How does a small protein cover a largely greasy surface without stranding the charged and polar groups scattered across it? That is the problem posed by this site, formed from the strands, helices and loops of an unannotated Actinomycetes protein. The binder is a 65-residue minibinder built on two helices.

Target sequence, possibly a single domain: MAADIDTIATMLRDDVRFAMPPTQGLIVGRDAVIADWVAGGYPEMAGLRAVATSVNRQPAVGYYIWHEASGSYLPITIDVLRVSGGRVTEVTIFDRDHFARLGLPERLPGGSA

Starting binder: MYFSSFSFRRYTRIVILAFAAAEIVVVLKFDDGEFDEDEDEELEEELNEAMEEFMEEFKEYFEKE

Predicted structure:
Amino acid sequence: MAADIDTIATMLRDDVRFAMPPTQGLIVGRDAVIADWVAGGYPEMAGLRAVATSVNRQPAVGYYIWHEASGSYLPITIDVLRVSGGRVTEVTIFDRDHFARLGLPERLPGGSA
Amino acid sequence: MYFSSFSFRRYTRIVILAFAAAEIVVVLKFDDGEFDEDEDEELEEELNEAMEEFMEEFKEYFEKE
Repeated sequence: MAADIDTIATMLRDDVRFAMPPTQGLIVGRDAVIADWVAGGYPEMAGLRAVATSVNRQPAVGYYIWHEASGSYLPITIDVLRVSGGRVTEVTIFDRDHFARLGLPERLPGGSA
Repeated sequence: MYFSSFSFRRYTRIVILAFAAAEIVVVLKFDDGEFDEDEDEELEEELNEAMEEFMEEFKEYFEKE
């Protein structure tokens, strides 16, 4: 799957909402959301792992990062997506303190991966 | 203690671009009515492969600049 900024833009509805409760404000609009993401810079993150789940019947993805000292994947965020008409209308991001409440493991084993 | 290597805001901003590839896969599955976390070994492989491919392409994009 080729993922670039233009491909990412096609999955977002033009009025998409991006929220990170309980942090600061809501971002609204496809261009504004993408600009915020690009302004964060480049990824230098090795050892990422994603787990699919659902929250209140919405699709969601939990993300983890390899933590060498513990020999396990530790949680980063859960992104809950509202999807309508094949496009994302809202992204709500919960931090690692929410994993247990939202039904995800608070760590994943290292294994061969 | 005012410094944290795990600052949520900084970390989330950088990683959101990498996450978009996995979220595209989820959106496509959900829209087709095929999203089922219980069938998830194949789905999880797709998510992580998409994320890994994105990181490779994104790295090359910035190295050209």

Every structure and outcome here is computed, and none is measured in a laboratory. Each variant is compared with the baseline, the best design so far, and substitutions are always in the binder.

What happens when Phe3 to Trp is combined with Ala18 to Gln?

Prediction: The variant is computed to be strongly unfavorable, and it has no reliable binding pose. Neither Phe3, in the opening loop, nor Ala18, in the first helix, holds a steady contact with the target, so the old contacts do not explain the result.

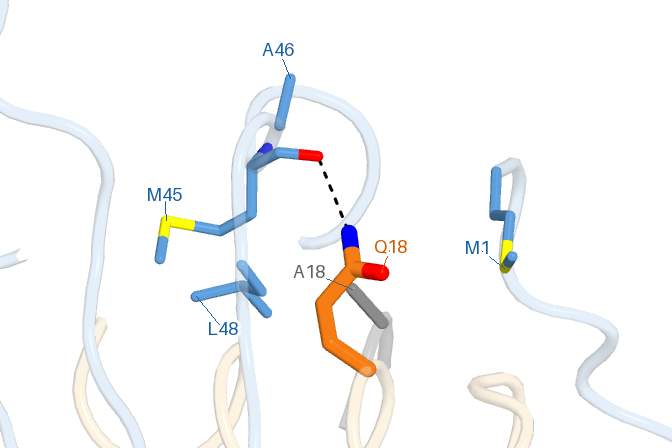
Ala18 to Gln near target Met45, Ala46 and Leu48, with the old side chain gray, the new one orange and target residues blue. Only one of the repeated predictions is pictured each time, with dashes for its possible hydrogen bonds; the text follows the consensus of the predictions, so the two can differ.

How does the binder fare with Phe6 to Gln, Phe19 to Tyr and Phe54 to Glu?

Prediction: Together they are computed to be strongly unfavorable, leaving the placement uncertain. Phe6 has no steady partner, but Phe19 lies against target Tyr63 and hydrogen-bonds to it through its backbone. Phe54, in the second helix, covers target Ala3 and Ile8. Adding a hydroxyl and a charge at these nonpolar contacts may be costly.

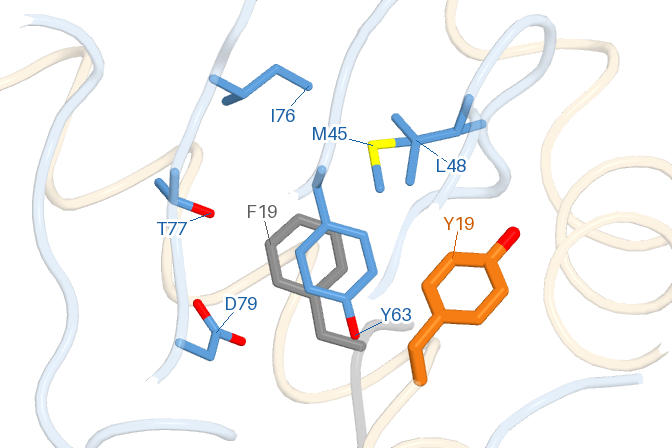
Phe19 to Tyr, with target Leu48, Tyr63 and Ile76.

What about Phe8 to Tyr with Phe30 to Leu?

Prediction: This pair is computed to be strongly unfavorable, with no dependable pose. At opposite ends of the first helix, Phe8 meets target Met20, Thr77, Ile93 and Asp95, while Phe30 covers target Pro59 and Val83. Making one ring more polar and replacing the other with a smaller group could loosen either end.

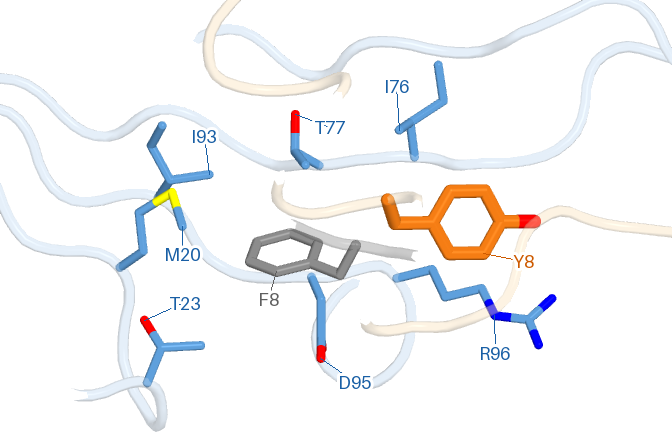
Phe8 to Tyr, with target Met20, Thr77, Ile93 and Asp95.

What follows from Arg9 to Tyr and Asp31 to Leu?

Prediction: The combination is computed to be unfavorable. Tyr9 still touches target Met20 but cannot keep the arginine's salt bridge to target Asp36. Leu31 stays against target Gly86 but gives up the hydrogen bond to its backbone. Packing shifts elsewhere too, with binder Val27 gaining target Met11 and Val88, yet this apparently does not repay the lost polar interactions.

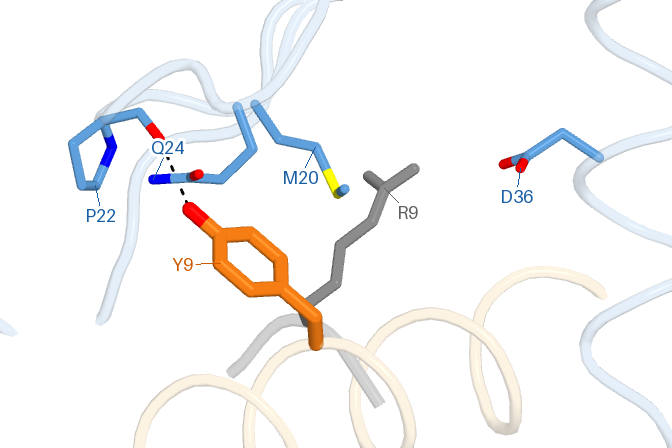
Arg9 to Tyr, with target Met20 and Asp36.

Suppose the substitutions are Arg9 to Ala, Phe19 to Lys and Phe58 to Thr?

Prediction: The result is computed to be unfavorable, and the complex cannot be placed with confidence. Alanine cannot form the salt bridge to target Asp36, lysine puts a charge where a ring meets target Tyr63, and threonine offers less surface than Phe58 to target Tyr42 and Pro43. Any of these could contribute.

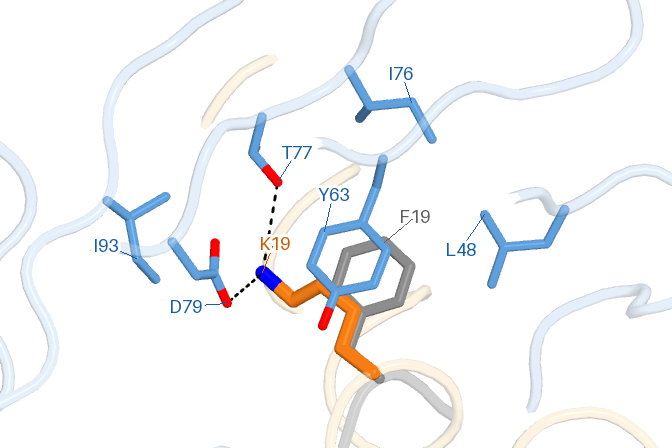
Phe19 to Lys, with target Leu48, Tyr63 and Asp79.

How do Ile24 to Tyr, Leu47 to Met and Glu53 to Ala affect the design?

Prediction: They are computed to be strongly unfavorable, and no trustworthy pose emerges. Ile24 nestles among target Met1, Thr7, Ile8 and Met11, where tyrosine may be too bulky. Leu47 covers target Ala50 and Ala52, a small surface that flexible methionine might fit differently. Glu53 only grazes the target.

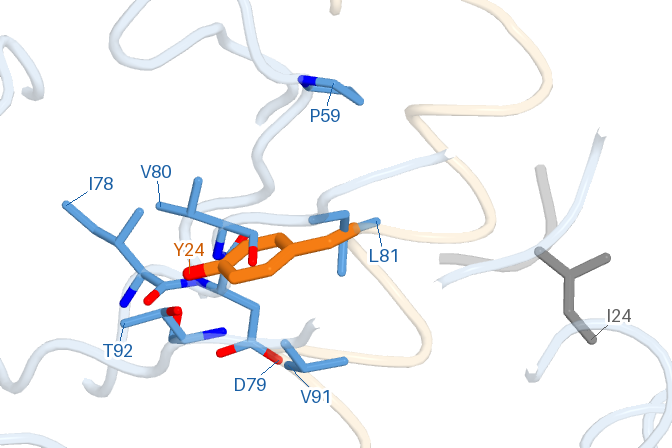
Ile24 to Tyr, laid onto the earlier design's pose, with target Pro59, Asp79 and Leu81.

What comes of Leu28 to Gly alongside Phe35 to Leu?

Prediction: This variant is computed to be strongly unfavorable, its binding position unresolved. Leu28 has little target contact, but glycine tends to destabilize a helix. Phe35, in the connecting loop, spreads over target Ala52, Thr53 and Pro59, which leucine may cover less well. Either folding or packing could be responsible.

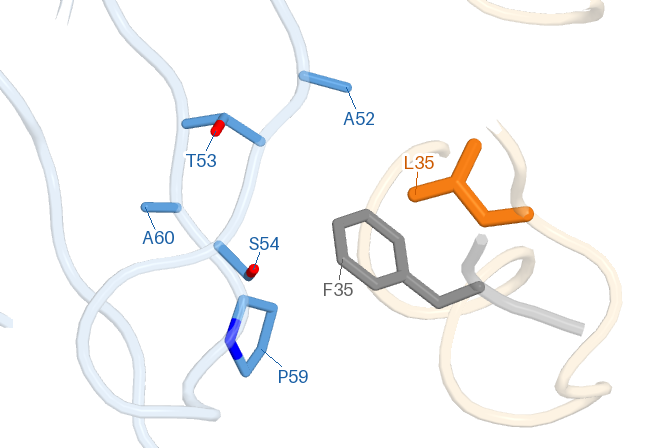
Phe35 to Leu, with target Ala52, Thr53 and Pro59.

And if Tyr11 to Ile, Val26 to Phe and Phe35 to Ala are made together?

Prediction: The set is computed to be strongly unfavorable, without a credible pose. Tyr11 rests on target Met45 and Ile76, and Val26 on target Pro59 and Val61. Phenylalanine at 26 may crowd that strand surface, while alanine at 35 removes the neighboring ring. The effect of Ile11 cannot be separated from these.

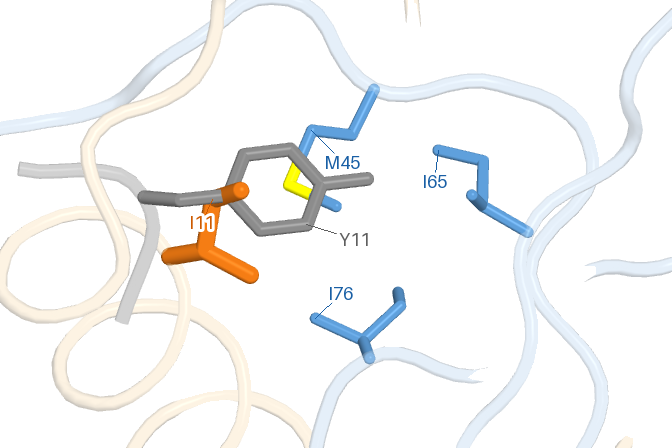
Tyr11 to Ile, with target Met45, Ile65 and Ile76.

What do Arg13 to Lys, Glu23 to Arg and Glu37 to Asp do?

Prediction: The outcome is computed to be strongly unfavorable, and the pose is in doubt. Arg13 forms a salt bridge and a hydrogen bond with target Asp36, and loop residue Glu37 hydrogen-bonds to target Ser54. Their replacements keep the charge but have less reach. Glu23 sits near the like-charged target Asp79, so reversing its charge looks attractive, but it also hydrogen-bonds to target Tyr63, an interaction arginine may not reproduce.

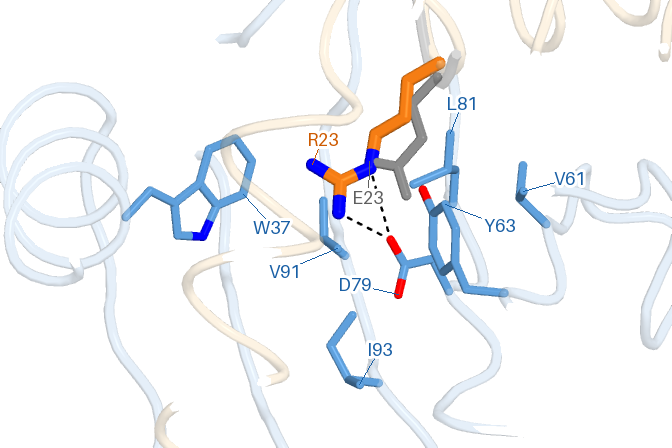
Glu23 to Arg, with target Tyr63, Asp79 and Leu81.

Where do Phe8 to Arg, Asp40 to Glu and Glu57 to Gly lead?

Prediction: The variant is computed to be unfavorable, with no settled placement. Arginine might pair with target Asp95, but it replaces a ring that also covers target Met20 and Ile93. Asp40 and Glu57 contribute little direct contact, although glycine could weaken the second helix.

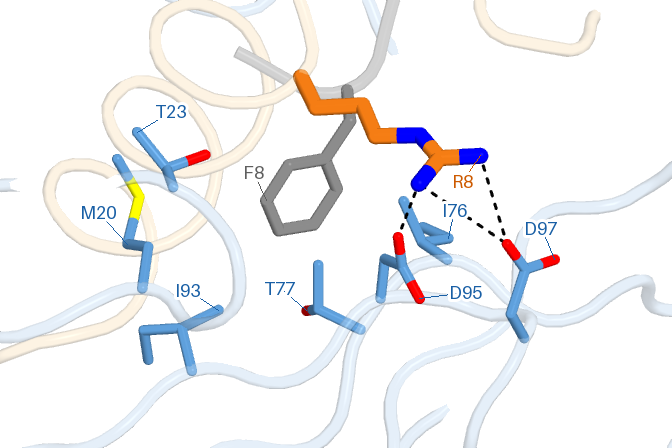
Phe8 to Arg, with target Met20, Ile93, Asp95 and Asp97.

How about Ile16 to Leu, Glu23 to Ile and Phe54 to Met?

Prediction: These substitutions are computed to be strongly unfavorable and yield no convincing pose. Ile16 lies against target Phe18 and Trp37, and leucine changes the branching there. Ile23 removes the charge near target Asp79 but cannot hydrogen-bond to target Tyr63, while Met54 gives up the ring over target Ile8. Nonpolar character alone appears insufficient.

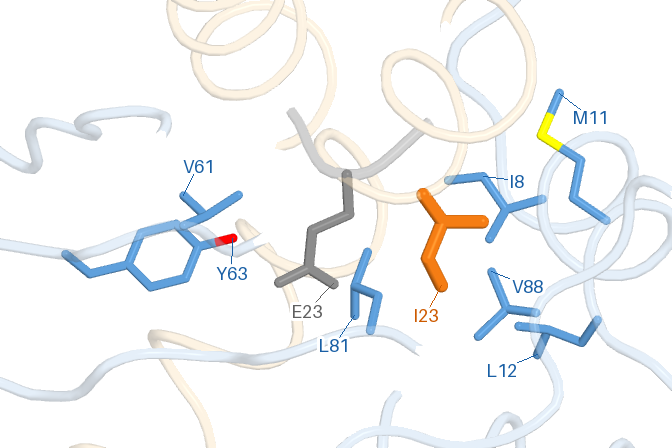
Glu23 to Ile, with target Met11, Tyr63 and Leu81.

What happens with Tyr11 to Leu and Ile16 to Arg?

Prediction: The pair is computed to be favorable and becomes the baseline. Leu11 keeps target Met45 and Ile76 and adds Ile65, a good chemical match. Arg16 lies along target Trp37 and Ile93, hydrogen-bonds to target Thr77 and forms a salt bridge with target Asp79. Its hydrocarbon stem can serve the greasy surface while its tip meets the polar groups, possibly easing the repulsion between that aspartate and binder Glu23. The two substitutions share the credit.

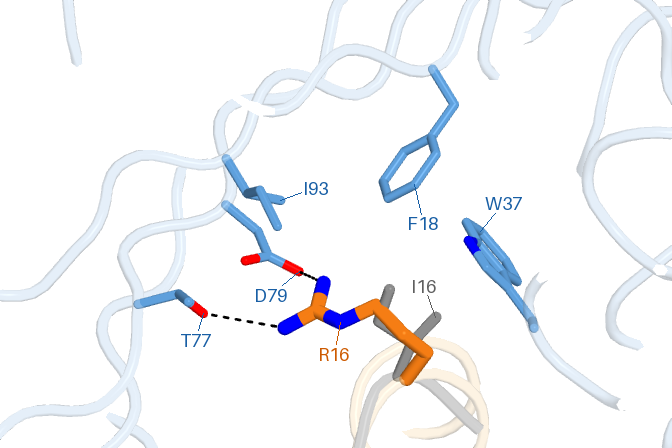
Ile16 to Arg, with target Trp37, Thr77, Asp79 and Ile93.

On this baseline, what is the effect of Asn48 to Gln and Glu57 to Pro?

Prediction: The effect is computed to be unfavorable. Asn48 hydrogen-bonds to the backbone of target Ala50, whereas the longer glutamine bonds to that of target Leu48. Pro57 gains a contact with target Met1, but proline lacks the backbone NH that a helix needs. Distortion is a plausible cause, and binder Phe19 also loses target Ile76.

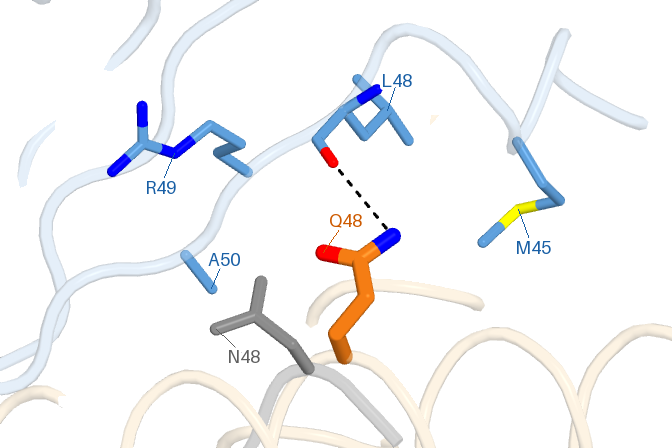
Asn48 to Gln, with target Leu48, Arg49 and Ala50.

What about Met1 to Asn and Phe62 to Tyr, near the binder's two ends?

Prediction: This variant is computed to be favorable, and both substitutions are carried forward. Binder Met1 touches target Glu44 and Met45, and Phe62 touches target Tyr42, yet neither replacement holds a steady contact here. Binder Val15 does gain target Leu48. More polar ends may suit exposure to water, but the contacts do not clearly explain the improvement.

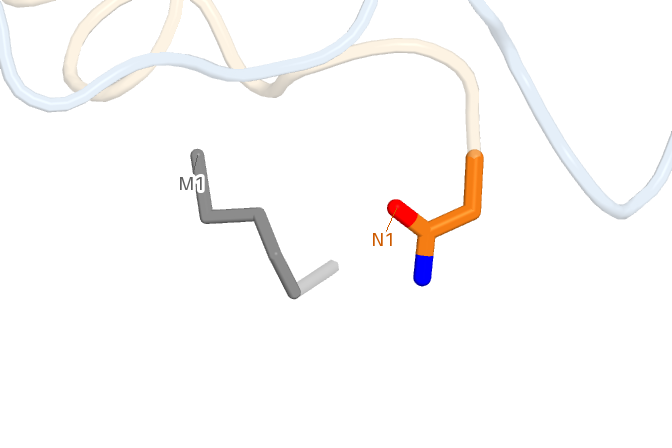
Met1 to Asn, with the old binder laid onto the new pose and no target residue close enough to draw.

How does the design respond to Arg9 to Tyr with Tyr61 to Lys?

Prediction: The change is computed to be about neutral, so the baseline stands. Arg9 no longer has a steady partner, and tyrosine finds none, which may be why the substitution is tolerated here. Lys61 exchanges packing on target Met1 for a glancing contact with target Asp4.

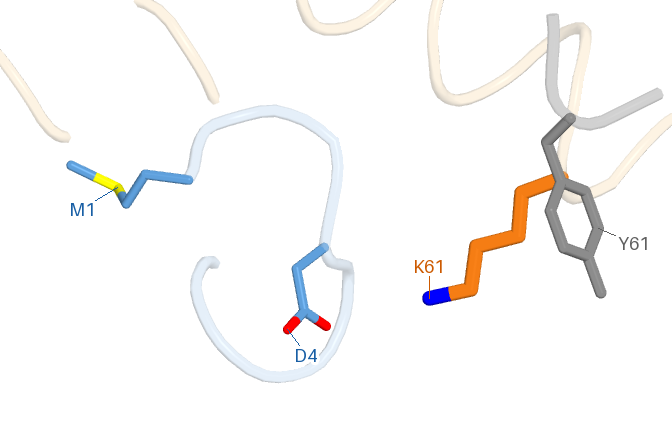
Tyr61 to Lys, with target Met1 and Asp4.

What results from Phe3 to Gln, Ile14 to Val and Glu23 to Leu?

Prediction: The trio is computed to be unfavorable. Gln3 loses the contact Phe3 now makes with target Ile65, and Val14 shifts from target Met45 to Pro43. Leu23 retains target Leu81 but not the hydrogen bond to target Tyr63. That bond may outweigh the nearby like charge, though Glu23 is never changed alone.

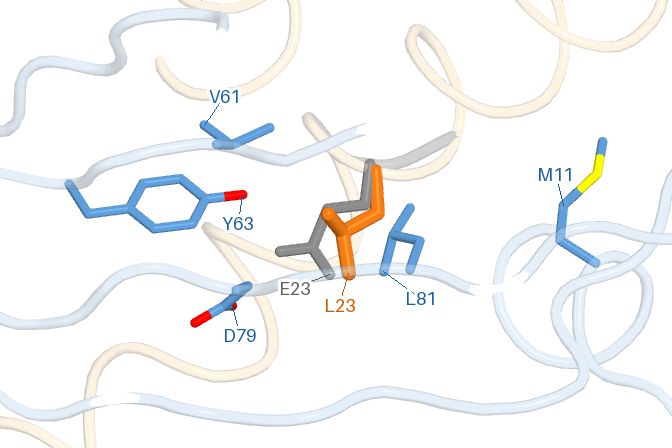
Glu23 to Leu, with target Tyr63, Asp79 and Leu81.

Suppose Ala18 to Met is paired with Leu47 to Phe?

Prediction: The pairing is computed to be strongly unfavorable, and a reliable pose is lacking. Ala18 has no steady target contact, while Leu47 fits against target Ala52 and Val61. Both replacements are larger, so they may crowd the interface or the binder's own helices.

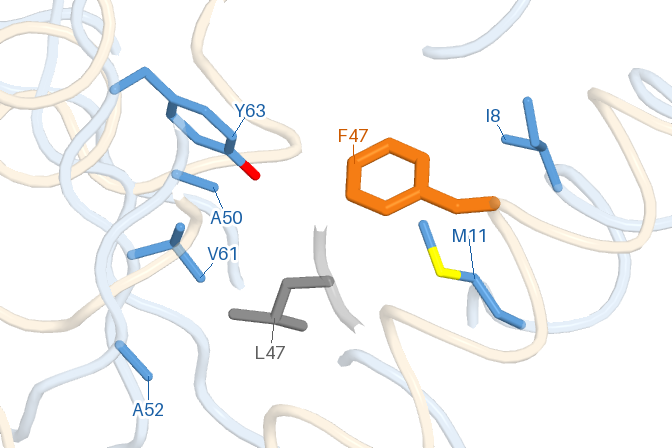
Leu47 to Phe, laid onto the earlier design's pose, with target Ala50, Ala52 and Val61.

What do Asp31 to His, Glu57 to Arg and Tyr61 to Lys bring?

Prediction: They are computed to be favorable, and all are kept. His31 preserves the hydrogen bond to the backbone of target Gly86 and extends its packing to target Gly85. Arg57 only brushes target Asp4 but removes the like charge beside it. Lys61 skims target Met1 and Ala2. Added packing and reduced repulsion could both help, though neither is isolated.

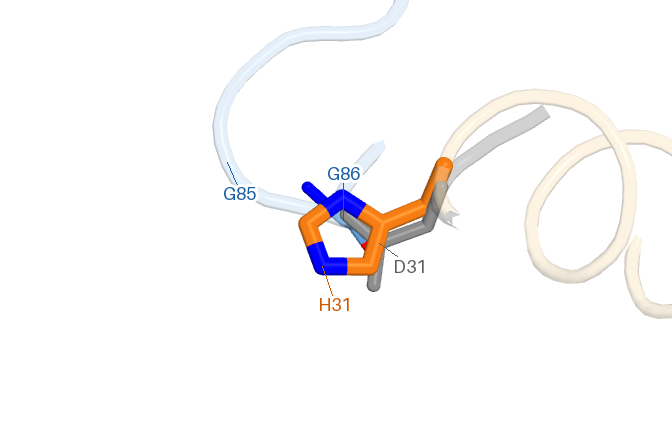
Asp31 to His, with target Gly85 and Gly86.

This variant is the best overall, computed to be far more favorable than the start, with a confidently predicted interface. It carries Met1 to Asn, Tyr11 to Leu, Ile16 to Arg, Asp31 to His, Glu57 to Arg, Tyr61 to Lys and Phe62 to Tyr.

Final binder: NYFSSFSFRRLTRIVRLAFAAAEIVVVLKFHDGEFDEDEDEELEEELNEAMEEFMERFKEKYEKE

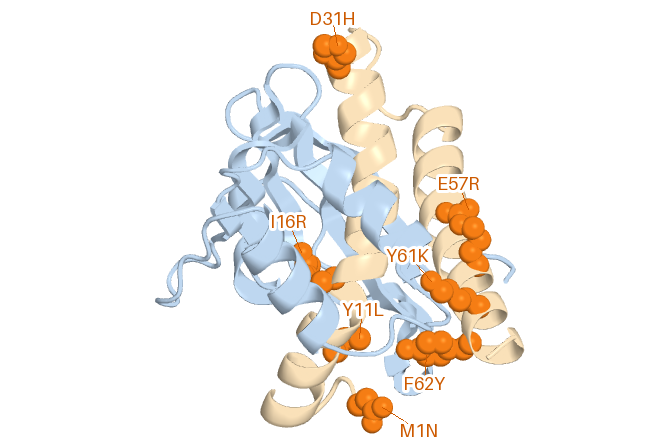
The whole final complex, with the target pale blue, the binder pale orange and side chains that differ from the start as orange spheres.

What, then, does this target want? The predictions favor closely fitted nonpolar side chains: binder Leu11 against target Met45, Ile65 and Ile76, Ile24 against target Ile8 and Met11, and Leu47 against target Ala50, Ala52 and Val61. They also favor keeping phenylalanine at binder positions 8, 19, 30, 35, 54 and 58, including the rings over target Pro59 and Pro43.

Among these, the predictions favor polar groups with specific partners: binder Arg16 with target Thr77 and Asp79, Arg13 with target Asp36, Glu23 with target Tyr63, Glu37 with target Ser54, and His31 and Asn48 with the target backbone. The binder's ends tolerate more polar residues. The predictions argue against trading those hydrogen bonds for grease, enlarging binder positions 18, 24, 26 and 47, placing an acid beside target Asp4, and putting glycine or proline within a helix. Since every variant combines substitutions, each preference remains an inference.